# A nanobody against dTDP-4-dehydrorhamnose 3,5-epimerase

The target is dTDP-4-dehydrorhamnose 3,5-epimerase, an enzyme of rhamnose biosynthesis.

Target sequence: MGNKLNIKKLPLLDSFLITPNSFKDDRGFFARVYCTEELSSITDKPFLQVNQSLSYKKGTVRGMHFQHPPHSEIKIVKCISGSIFDVIIDIRKNSPTFLQWHGEVLSRKNMNMLYVPEGFAHGFQALTDDCEILYFNSQLYAPESEGILNAKDPSIGIDWPDEITTISDKDSNAPYITNFNGLYI

Starting nanobody: QVQLVETGGGLVQPGGSLRLSCTASGYTEDDVTSNWVRQAPGKGLEWLSGIRGDDGSTYYVDSVKGRFTISRDNAKNTLYLQMNSLQPDDTAVYFCARLVSDKETLSSIIYWGQGTQVTVSS

Predicted complex (target, then binder):
């Protein structure tokens, strides 16, 4: 069985960078981007839905989003058009990497995917116009469990590479962390 | 590199007080937050209190609010934790932790001290 997904540990505990091995010829490329067998080394949870987004403007920020237990979720985030700076934050209570963030460039060209564990918040900034993102989720959307951290929260200190051009009212008005409550995972 | 050294731990009776200090050395320009974290025997980390680097605002977990006071002296590059009304369940190793941004790794990093033991025992 060949390795179709390269899985690399990231600095935040239980997070990974996943890079598909593509087959290329003069027509283009073919790549496996999801495989339960190859992912079994890092999770046994099934992924229940796949969502897609389009962000029109360079500098658009979406995030920082999570779902509260018992609806916490694993995400795999893939940029299929354009390029994004994708950011994860460990908000698990008692984690040795609690409140740390990590960023990766995900793009159509590099094909990188970010594996976001349960108990992490996730968001991104578009580095180009017309960024298209696929999200693989291990949990169904649960609006009553939705949580948001402010992408500009100075206590988290995310180094966004560009000026923020577009951000939803809901994301921009999220409160800053004023006490250190984590998620119980 | 960056080194954090905690001092001020020790043995104290219930109801007593201790002041912990954490002195940083090496090159770190700006912290996102400076924090006190403890680990009781057989338990996980508990993030007790922090000071934000930008505006100096403070955070306390409910279990220590009103009893513990975080402060810092930027001229001495030292973080303090004044602990009053100590009880046996405050027994733990106390660490200082500085959260900073690292532009080379495009992430944040926590620098940890080695910890100082606080024991509250009658």

The site comprises the target's Leu99 to Gly103 strand, neighbouring Phe85, and loops around Pro11, Pro154 and Thr178. Every structure here is predicted, and every verdict on binding is computed from those structures rather than measured. Edits always belong to the binder, whose binding loops are CDR1, CDR2 and CDR3.

## CDR3 along the target's strand

Problem: CDR3's Ser108 hydrogen-bonds to target Gln100 and Trp101, also resting against the latter. Would Ser108Gly be preferred over the starting design?

Solution: Yes, it is predicted to bind better and becomes the running best. Glycine keeps the backbone bond to Trp101, while the binder's framework residues Leu45 and Trp47 gain bonds to target Asn181 and Thr178. Removing the side chain may let the nanobody settle better, despite losing bonds to Gln100.

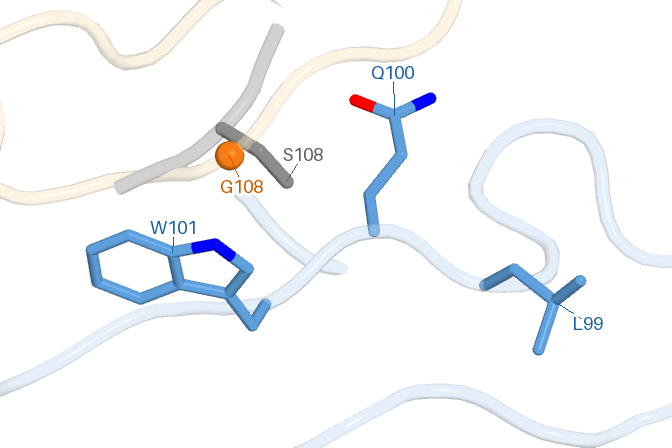
Ser108Gly beside target Gln100 and Trp101, with the old side chain gray, the new residue orange and the target blue. The close-ups each come from a single predicted structure, whose polar contacts are dashed; the description keeps to bonds found in a majority of the models.

Problem: Tyr59 contacts target Pro154 and Ser155, binder Leu99 meets target Ser155 and Ile156, and Ser107 and Gly108 bond to target His102 and Trp101. Keep or cut Tyr59His, Leu99Ile, Ser107Asp and Gly108Glu together?

Solution: Cut; predicted binding worsens greatly. No reliable pose emerges. Two adjacent acids may suit the strand poorly, but no edit is isolated.

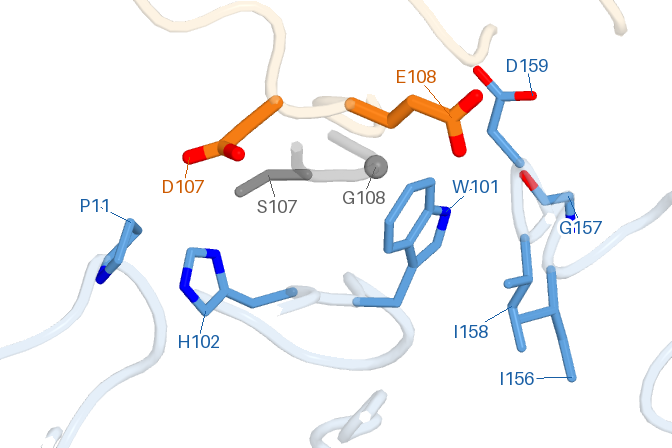
Ser107Asp and Gly108Glu overlaid on the earlier pose, near target Trp101 and His102.

Problem: Ile109 grazes target Gln100, and Ile110 lies against target Leu99 and Gln100. Does Ile109His with Ile110Leu make a better binder?

Solution: No, a much poorer one is predicted. Both positions keep their contacts, leaving the drop unexplained.

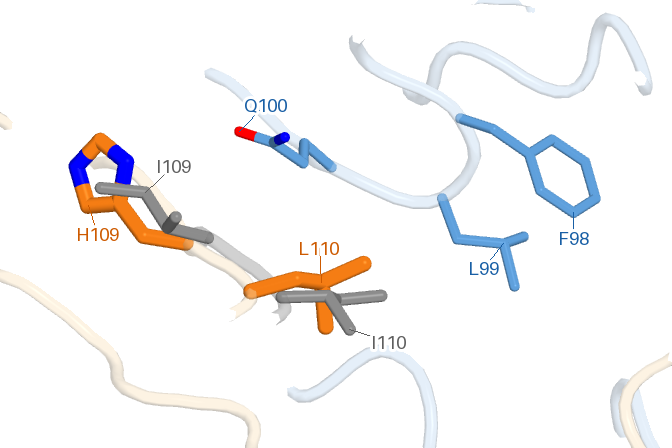
Ile109His and Ile110Leu beside target Leu99 and Gln100.

Problem: Leu106 touches target Phe85 and pairs backbones with target Gly103. Would Leu106Met be preferred?

Solution: Yes, modelled binding improves, and methionine is carried forward. It keeps both contacts and adds packing against Gly103, perhaps because an unbranched, flexible chain follows the surface more closely.

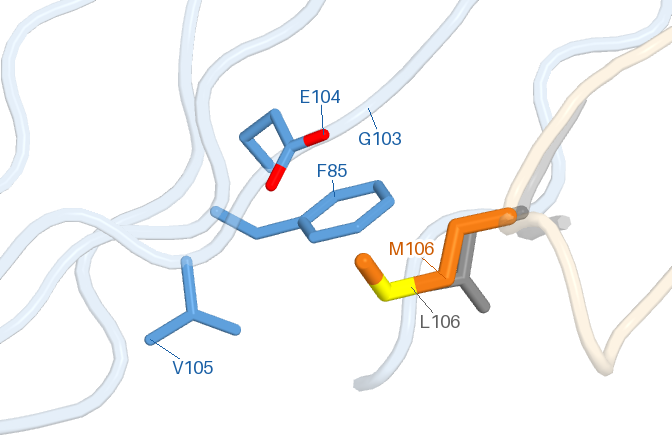
Leu106Met beside target Phe85 and Gly103.

Problem: Ile110 still rests on target Leu99 and Gln100. What is the call on Ile110Tyr: keep, cut or indifferent?

Solution: Cut; predicted binding worsens. Tyrosine retains Leu99 and bonds to the backbone of target Ser155, but leaves Gln100. The new bond probably fails to repay the lost packing.

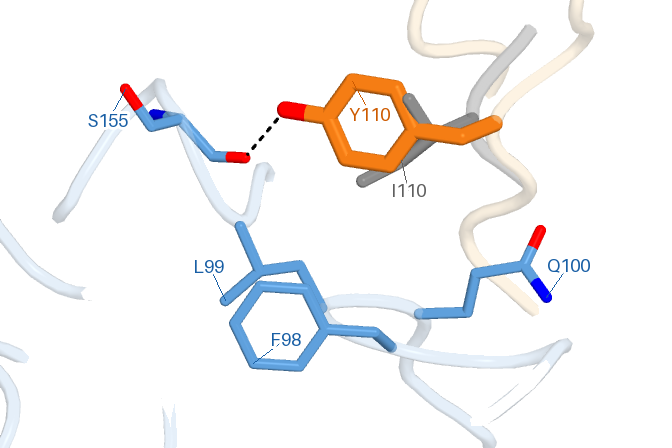
Ile110Tyr among target Leu99, Gln100 and Ser155.

## The CDR2 and CDR3 surfaces

Problem: CDR2's Arg52 skims target Pro154, and Tyr59 contacts target Pro154 and Ser155. Met106 and Ile110 hold opposite ends of the target's strand. Do Arg52Trp, Tyr59Met, Met106Leu and Ile110Gln make a better binder?

Solution: No, the prediction is far poorer, with no dependable pose. Undoing the favourable methionine probably contributes, though the edits cannot be separated.

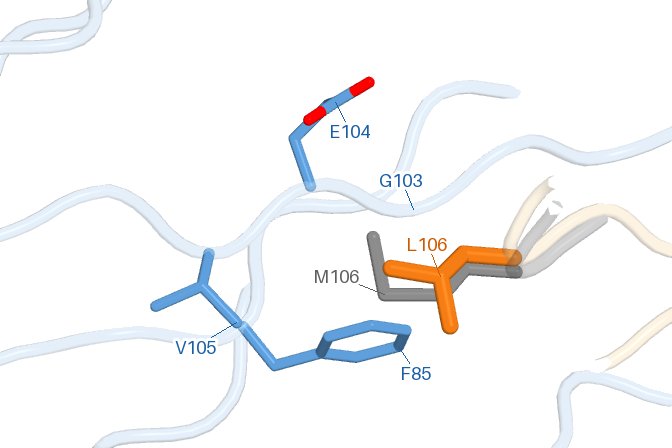
Met106Leu near target Phe85 and Gly103.

Problem: Binder Ser101 brushes target Trp101, Gly157 and Asp159, while Thr105, Met106 and Gly108 bond to target His102, Gly103 and Trp101. Would Ser101Leu, Thr105Glu, Met106Leu and Gly108Ser be preferred?

Solution: No, the running best is expected to bind far better. Leu101 gains packing on Trp101 and Asp159, and Glu105 on target Pro11, but the pose shifts and position 106 loses target Phe85. Reversing both earlier gains is a plausible cause.

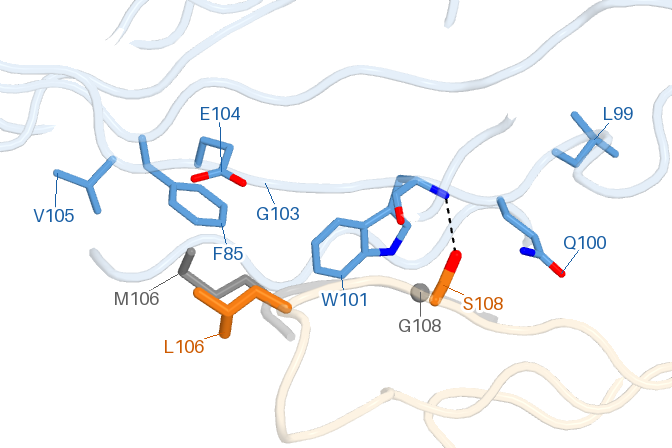
Met106Leu and Gly108Ser beside target Phe85, Trp101 and Gly103.

Problem: Ser107 bonds to target His102, and Gly108 to target Trp101. Keep or cut Ser107Phe with Gly108Ser?

Solution: Cut; computed binding falls sharply. The placement becomes uncertain. Phenylalanine lacks serine's hydroxyl, and both edits may crowd the strand.

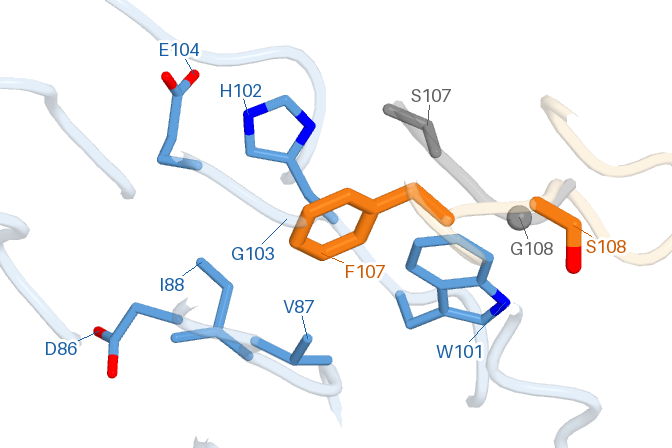
Ser107Phe and Gly108Ser superimposed on the earlier pose, near target Trp101 and His102.

Problem: Arg52 only skims target Pro154, and Ser107 bonds to target His102. Does Arg52Trp with Ser107Thr give a better binder?

Solution: Yes, it is the better binder in prediction, and both edits stay. Trp52 lies against target Lys152 and Pro154, while Thr107 keeps the His102 bond. Binder Val32 and Thr33 gain contacts with the same target loop, though Leu45 loses its bond. An aromatic ring against proline plausibly helps, but threonine may also contribute.

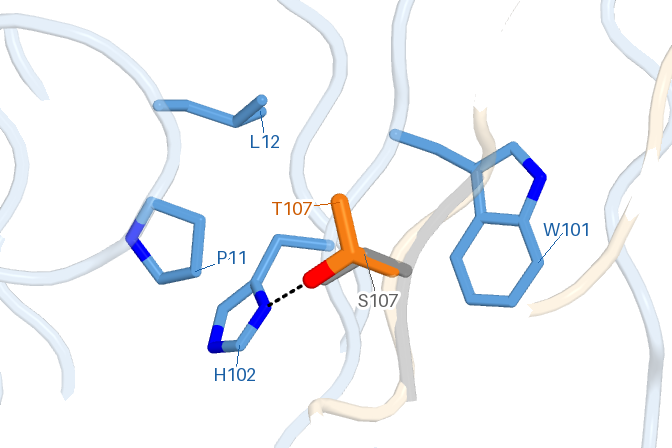
Ser107Thr beside target Pro11, Leu12 and His102.

## Around target Trp101 and Pro154

Problem: Binder Val32 touches target Gly157 and Asp159; binder Leu99, target Ser155 and Ile156; binder Ser101, target Trp101 and Asp159; and Ile110, target Leu99 and Gln100. Would Val32Leu, Leu99Thr, Ser101Leu and Ile110Leu be preferred?

Solution: Yes, predicted binding improves, making this the running best. Leu32 and Leu101 both meet Trp101, Thr99 makes only light contact, and Leu110 keeps Gln100. Polar links to Asp159 disappear, while the framework gains bonds to target Phe180 and Asn181. Hydrophobic cover for Trp101 may explain the joint gain.

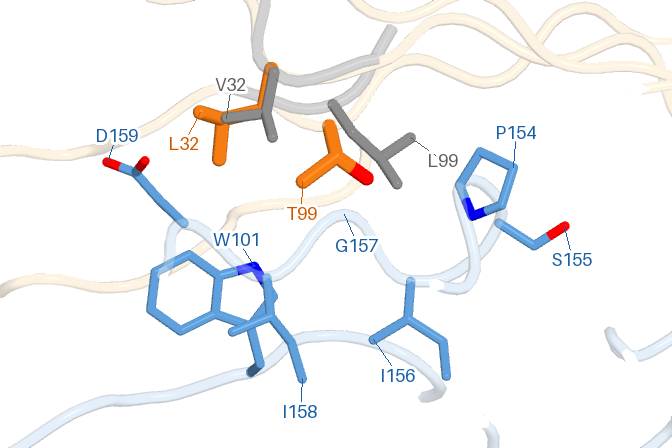
Val32Leu and Leu99Thr near target Trp101, Ile156 and Asp159.

Problem: Thr107 hydrogen-bonds to target His102. Is Thr107Arg a keep, a cut or indifferent?

Solution: Cut; modelled binding is far worse, and no convincing pose appears. Long, charged arginine probably cannot fit where a small hydroxyl side chain does.

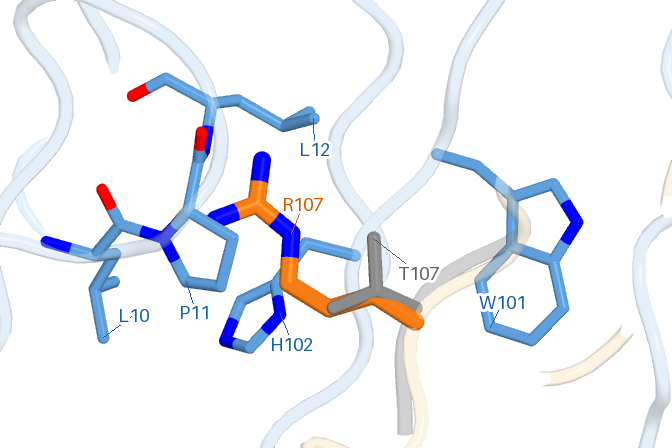
Thr107Arg placed on the earlier pose, near target Pro11 and His102.

Problem: Tyr59 rests on target Pro154 and Tyr176, and Leu110 on target Gln100. Does Tyr59Gly with Leu110Asn make a better binder?

Solution: No, it is computed to be much poorer. Neither new residue holds a consistent contact, and the nanobody shifts, probably because two packing supports vanish together.

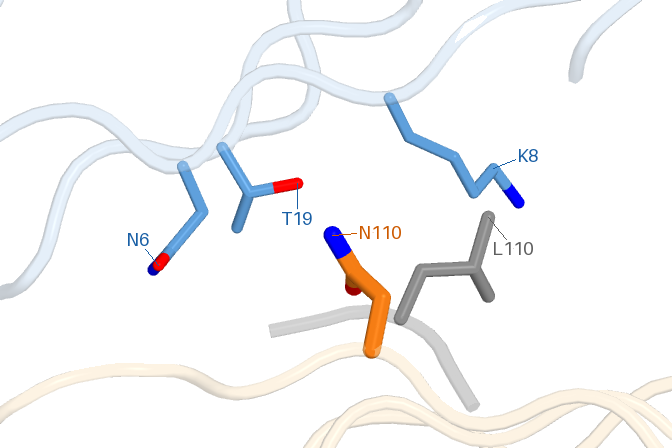
Leu110Asn, with the old binder overlaid on the new pose, near target Asn6, Lys8 and Thr19.

## CDR1 and its neighbours

Problem: Thr33 touches target Pro154 and bonds to its backbone, while Gly108 pairs with target Trp101. Would Thr33Arg with Gly108Leu be preferred?

Solution: No, the running best is predicted to bind far better. This design has no trustworthy pose; either larger side chain could obstruct a close approach.

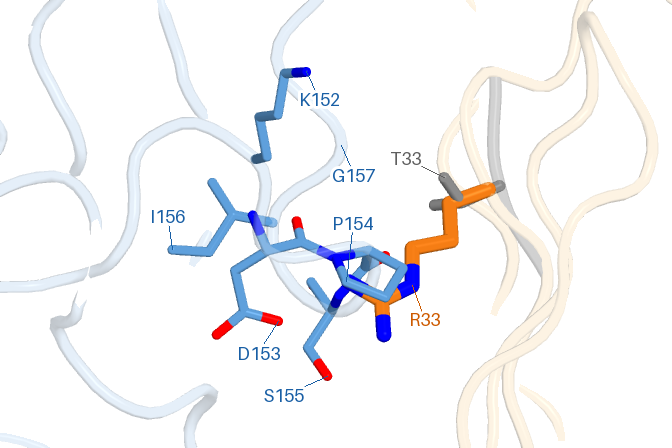
Thr33Arg overlaid on the earlier pose, near target Pro154 and Ser155.

Problem: Thr33 holds target Pro154, while Thr99 brushes target Trp101, Ile156 and Gly157. Keep or cut Thr33Phe with Thr99Ala?

Solution: Cut; expected binding drops steeply, leaving the pose uncertain. Both edits remove hydroxyls, and the ring may crowd the target loop.

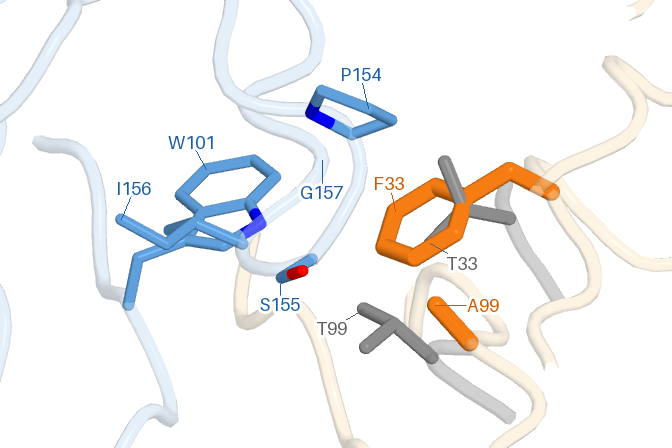
Thr33Phe and Thr99Ala near target Trp101 and Pro154.

Problem: Tyr59 lies against target Pro154 and Tyr176. Is the Tyr59Phe design a better binder?

Solution: No, they are on par in prediction, so tyrosine stays. Phenylalanine keeps both contacts, suggesting that the ring matters more than the hydroxyl.

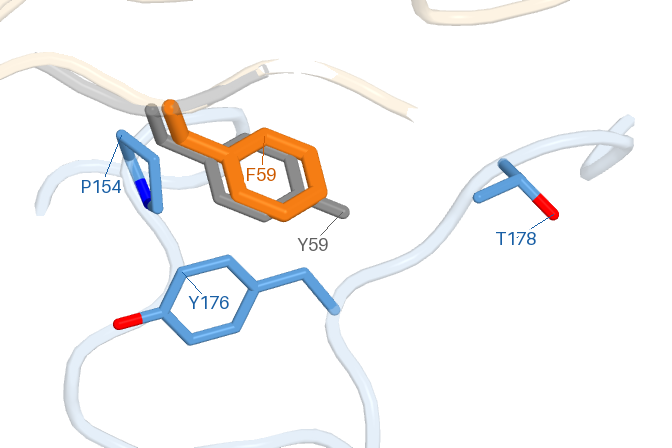
Tyr59Phe beside target Pro154 and Tyr176.

Problem: Thr33 bonds to target Pro154, and Met106 contacts target Phe85 and Gly103. Would Thr33Arg with Met106Thr be preferred?

Solution: No, modelled binding is far weaker. Arg33 adds target Ser155 and Ile156, and Thr106 keeps both partners, although binder Asn35 loses its Pro154 bond. The contacts scarcely explain this; buried charge or reduced hydrophobic bulk might.

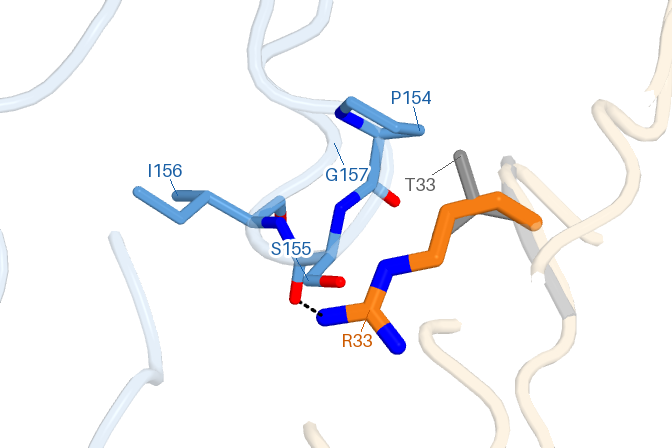
Thr33Arg against target Pro154, Ser155 and Ile156.

Problem: Leu32 touches target Trp101 and Asp159. What is the call on Leu32Ile?

Solution: Indifferent; predicted binding is about flat, and leucine stays. Isoleucine trades Asp159 for target Gly157 but keeps Trp101, perhaps the more important partner.

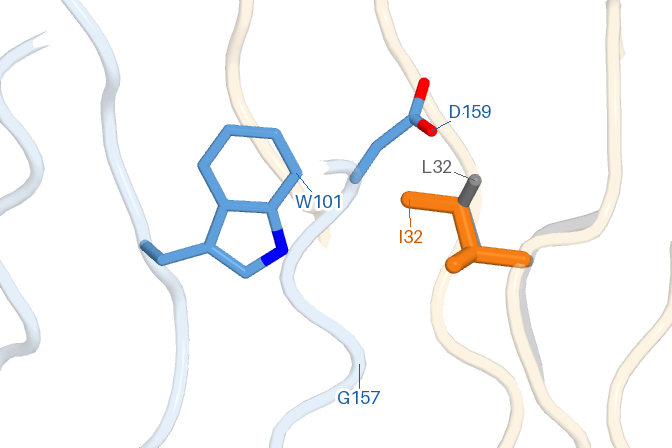
Leu32Ile beside target Trp101, Gly157 and Asp159.

Problem: Leu32 meets target Trp101 and Asp159, while Thr105 touches target Pro11 and bonds through its backbone to target His102. Does Leu32Phe with Thr105Leu make a better binder?

Solution: No, a poorer one is predicted. Leu105 preserves its contacts, but Phe32 lies on target Gly157, Ile158 and Asp159. Leaving Trp101 may be the cost, though neither edit is isolated.

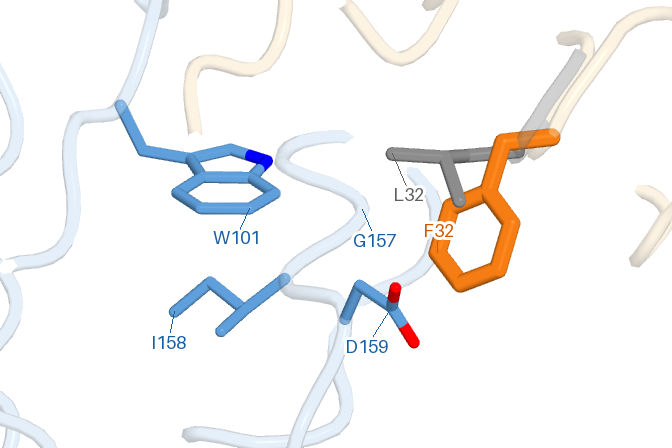
Leu32Phe near target Trp101, Gly157, Ile158 and Asp159.

## The whole interface

The overall best design carries Val32Leu, Arg52Trp, Leu99Thr, Ser101Leu, Leu106Met, Ser107Thr, Ser108Gly and Ile110Leu. It is predicted to bind far better than the start, with a confidently modelled interface.

Final sequence: QVQLVETGGGLVQPGGSLRLSCTASGYTEDDLTSNWVRQAPGKGLEWLSGIWGDDGSTYYVDSVKGRFTISRDNAKNTLYLQMNSLQPDDTAVYFCARTVLDKETMTGILYWGQGTQVTVSS

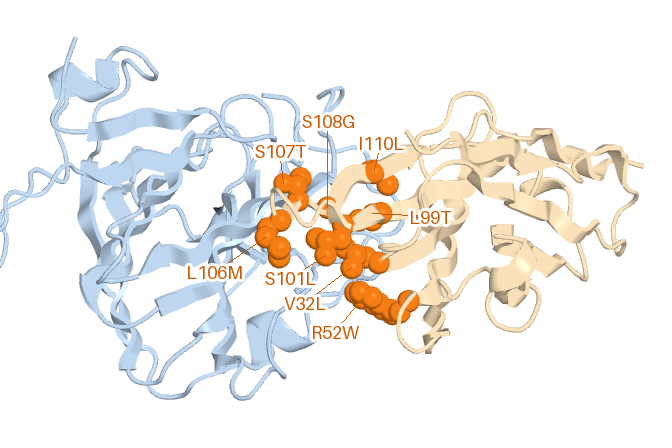
The final complex, with the target pale blue, the binder pale orange and the changed side chains as orange spheres.

The predictions favor a CDR3 that pairs backbones with target Trp101 and Gly103. Single edits support glycine at binder position 108 and methionine at 106. Position 107 appears to want a small hydroxyl side chain for target His102, and 110 an aliphatic one against target Gln100.

Combined edits suggest aliphatic residues at binder positions 32 and 101 around target Trp101, with threonine at 33 and tryptophan at 52 against target Pro154. Tyrosine or phenylalanine serves at 59, while framework Trp47 holds the loop around target Thr178.

The predictions disfavor arginine at 107 and tyrosine at 110. Less certainly, because those edits come in groups, they discourage bulk at 33 or 108, polar amides at 110, and giving up the benzene ring at 59.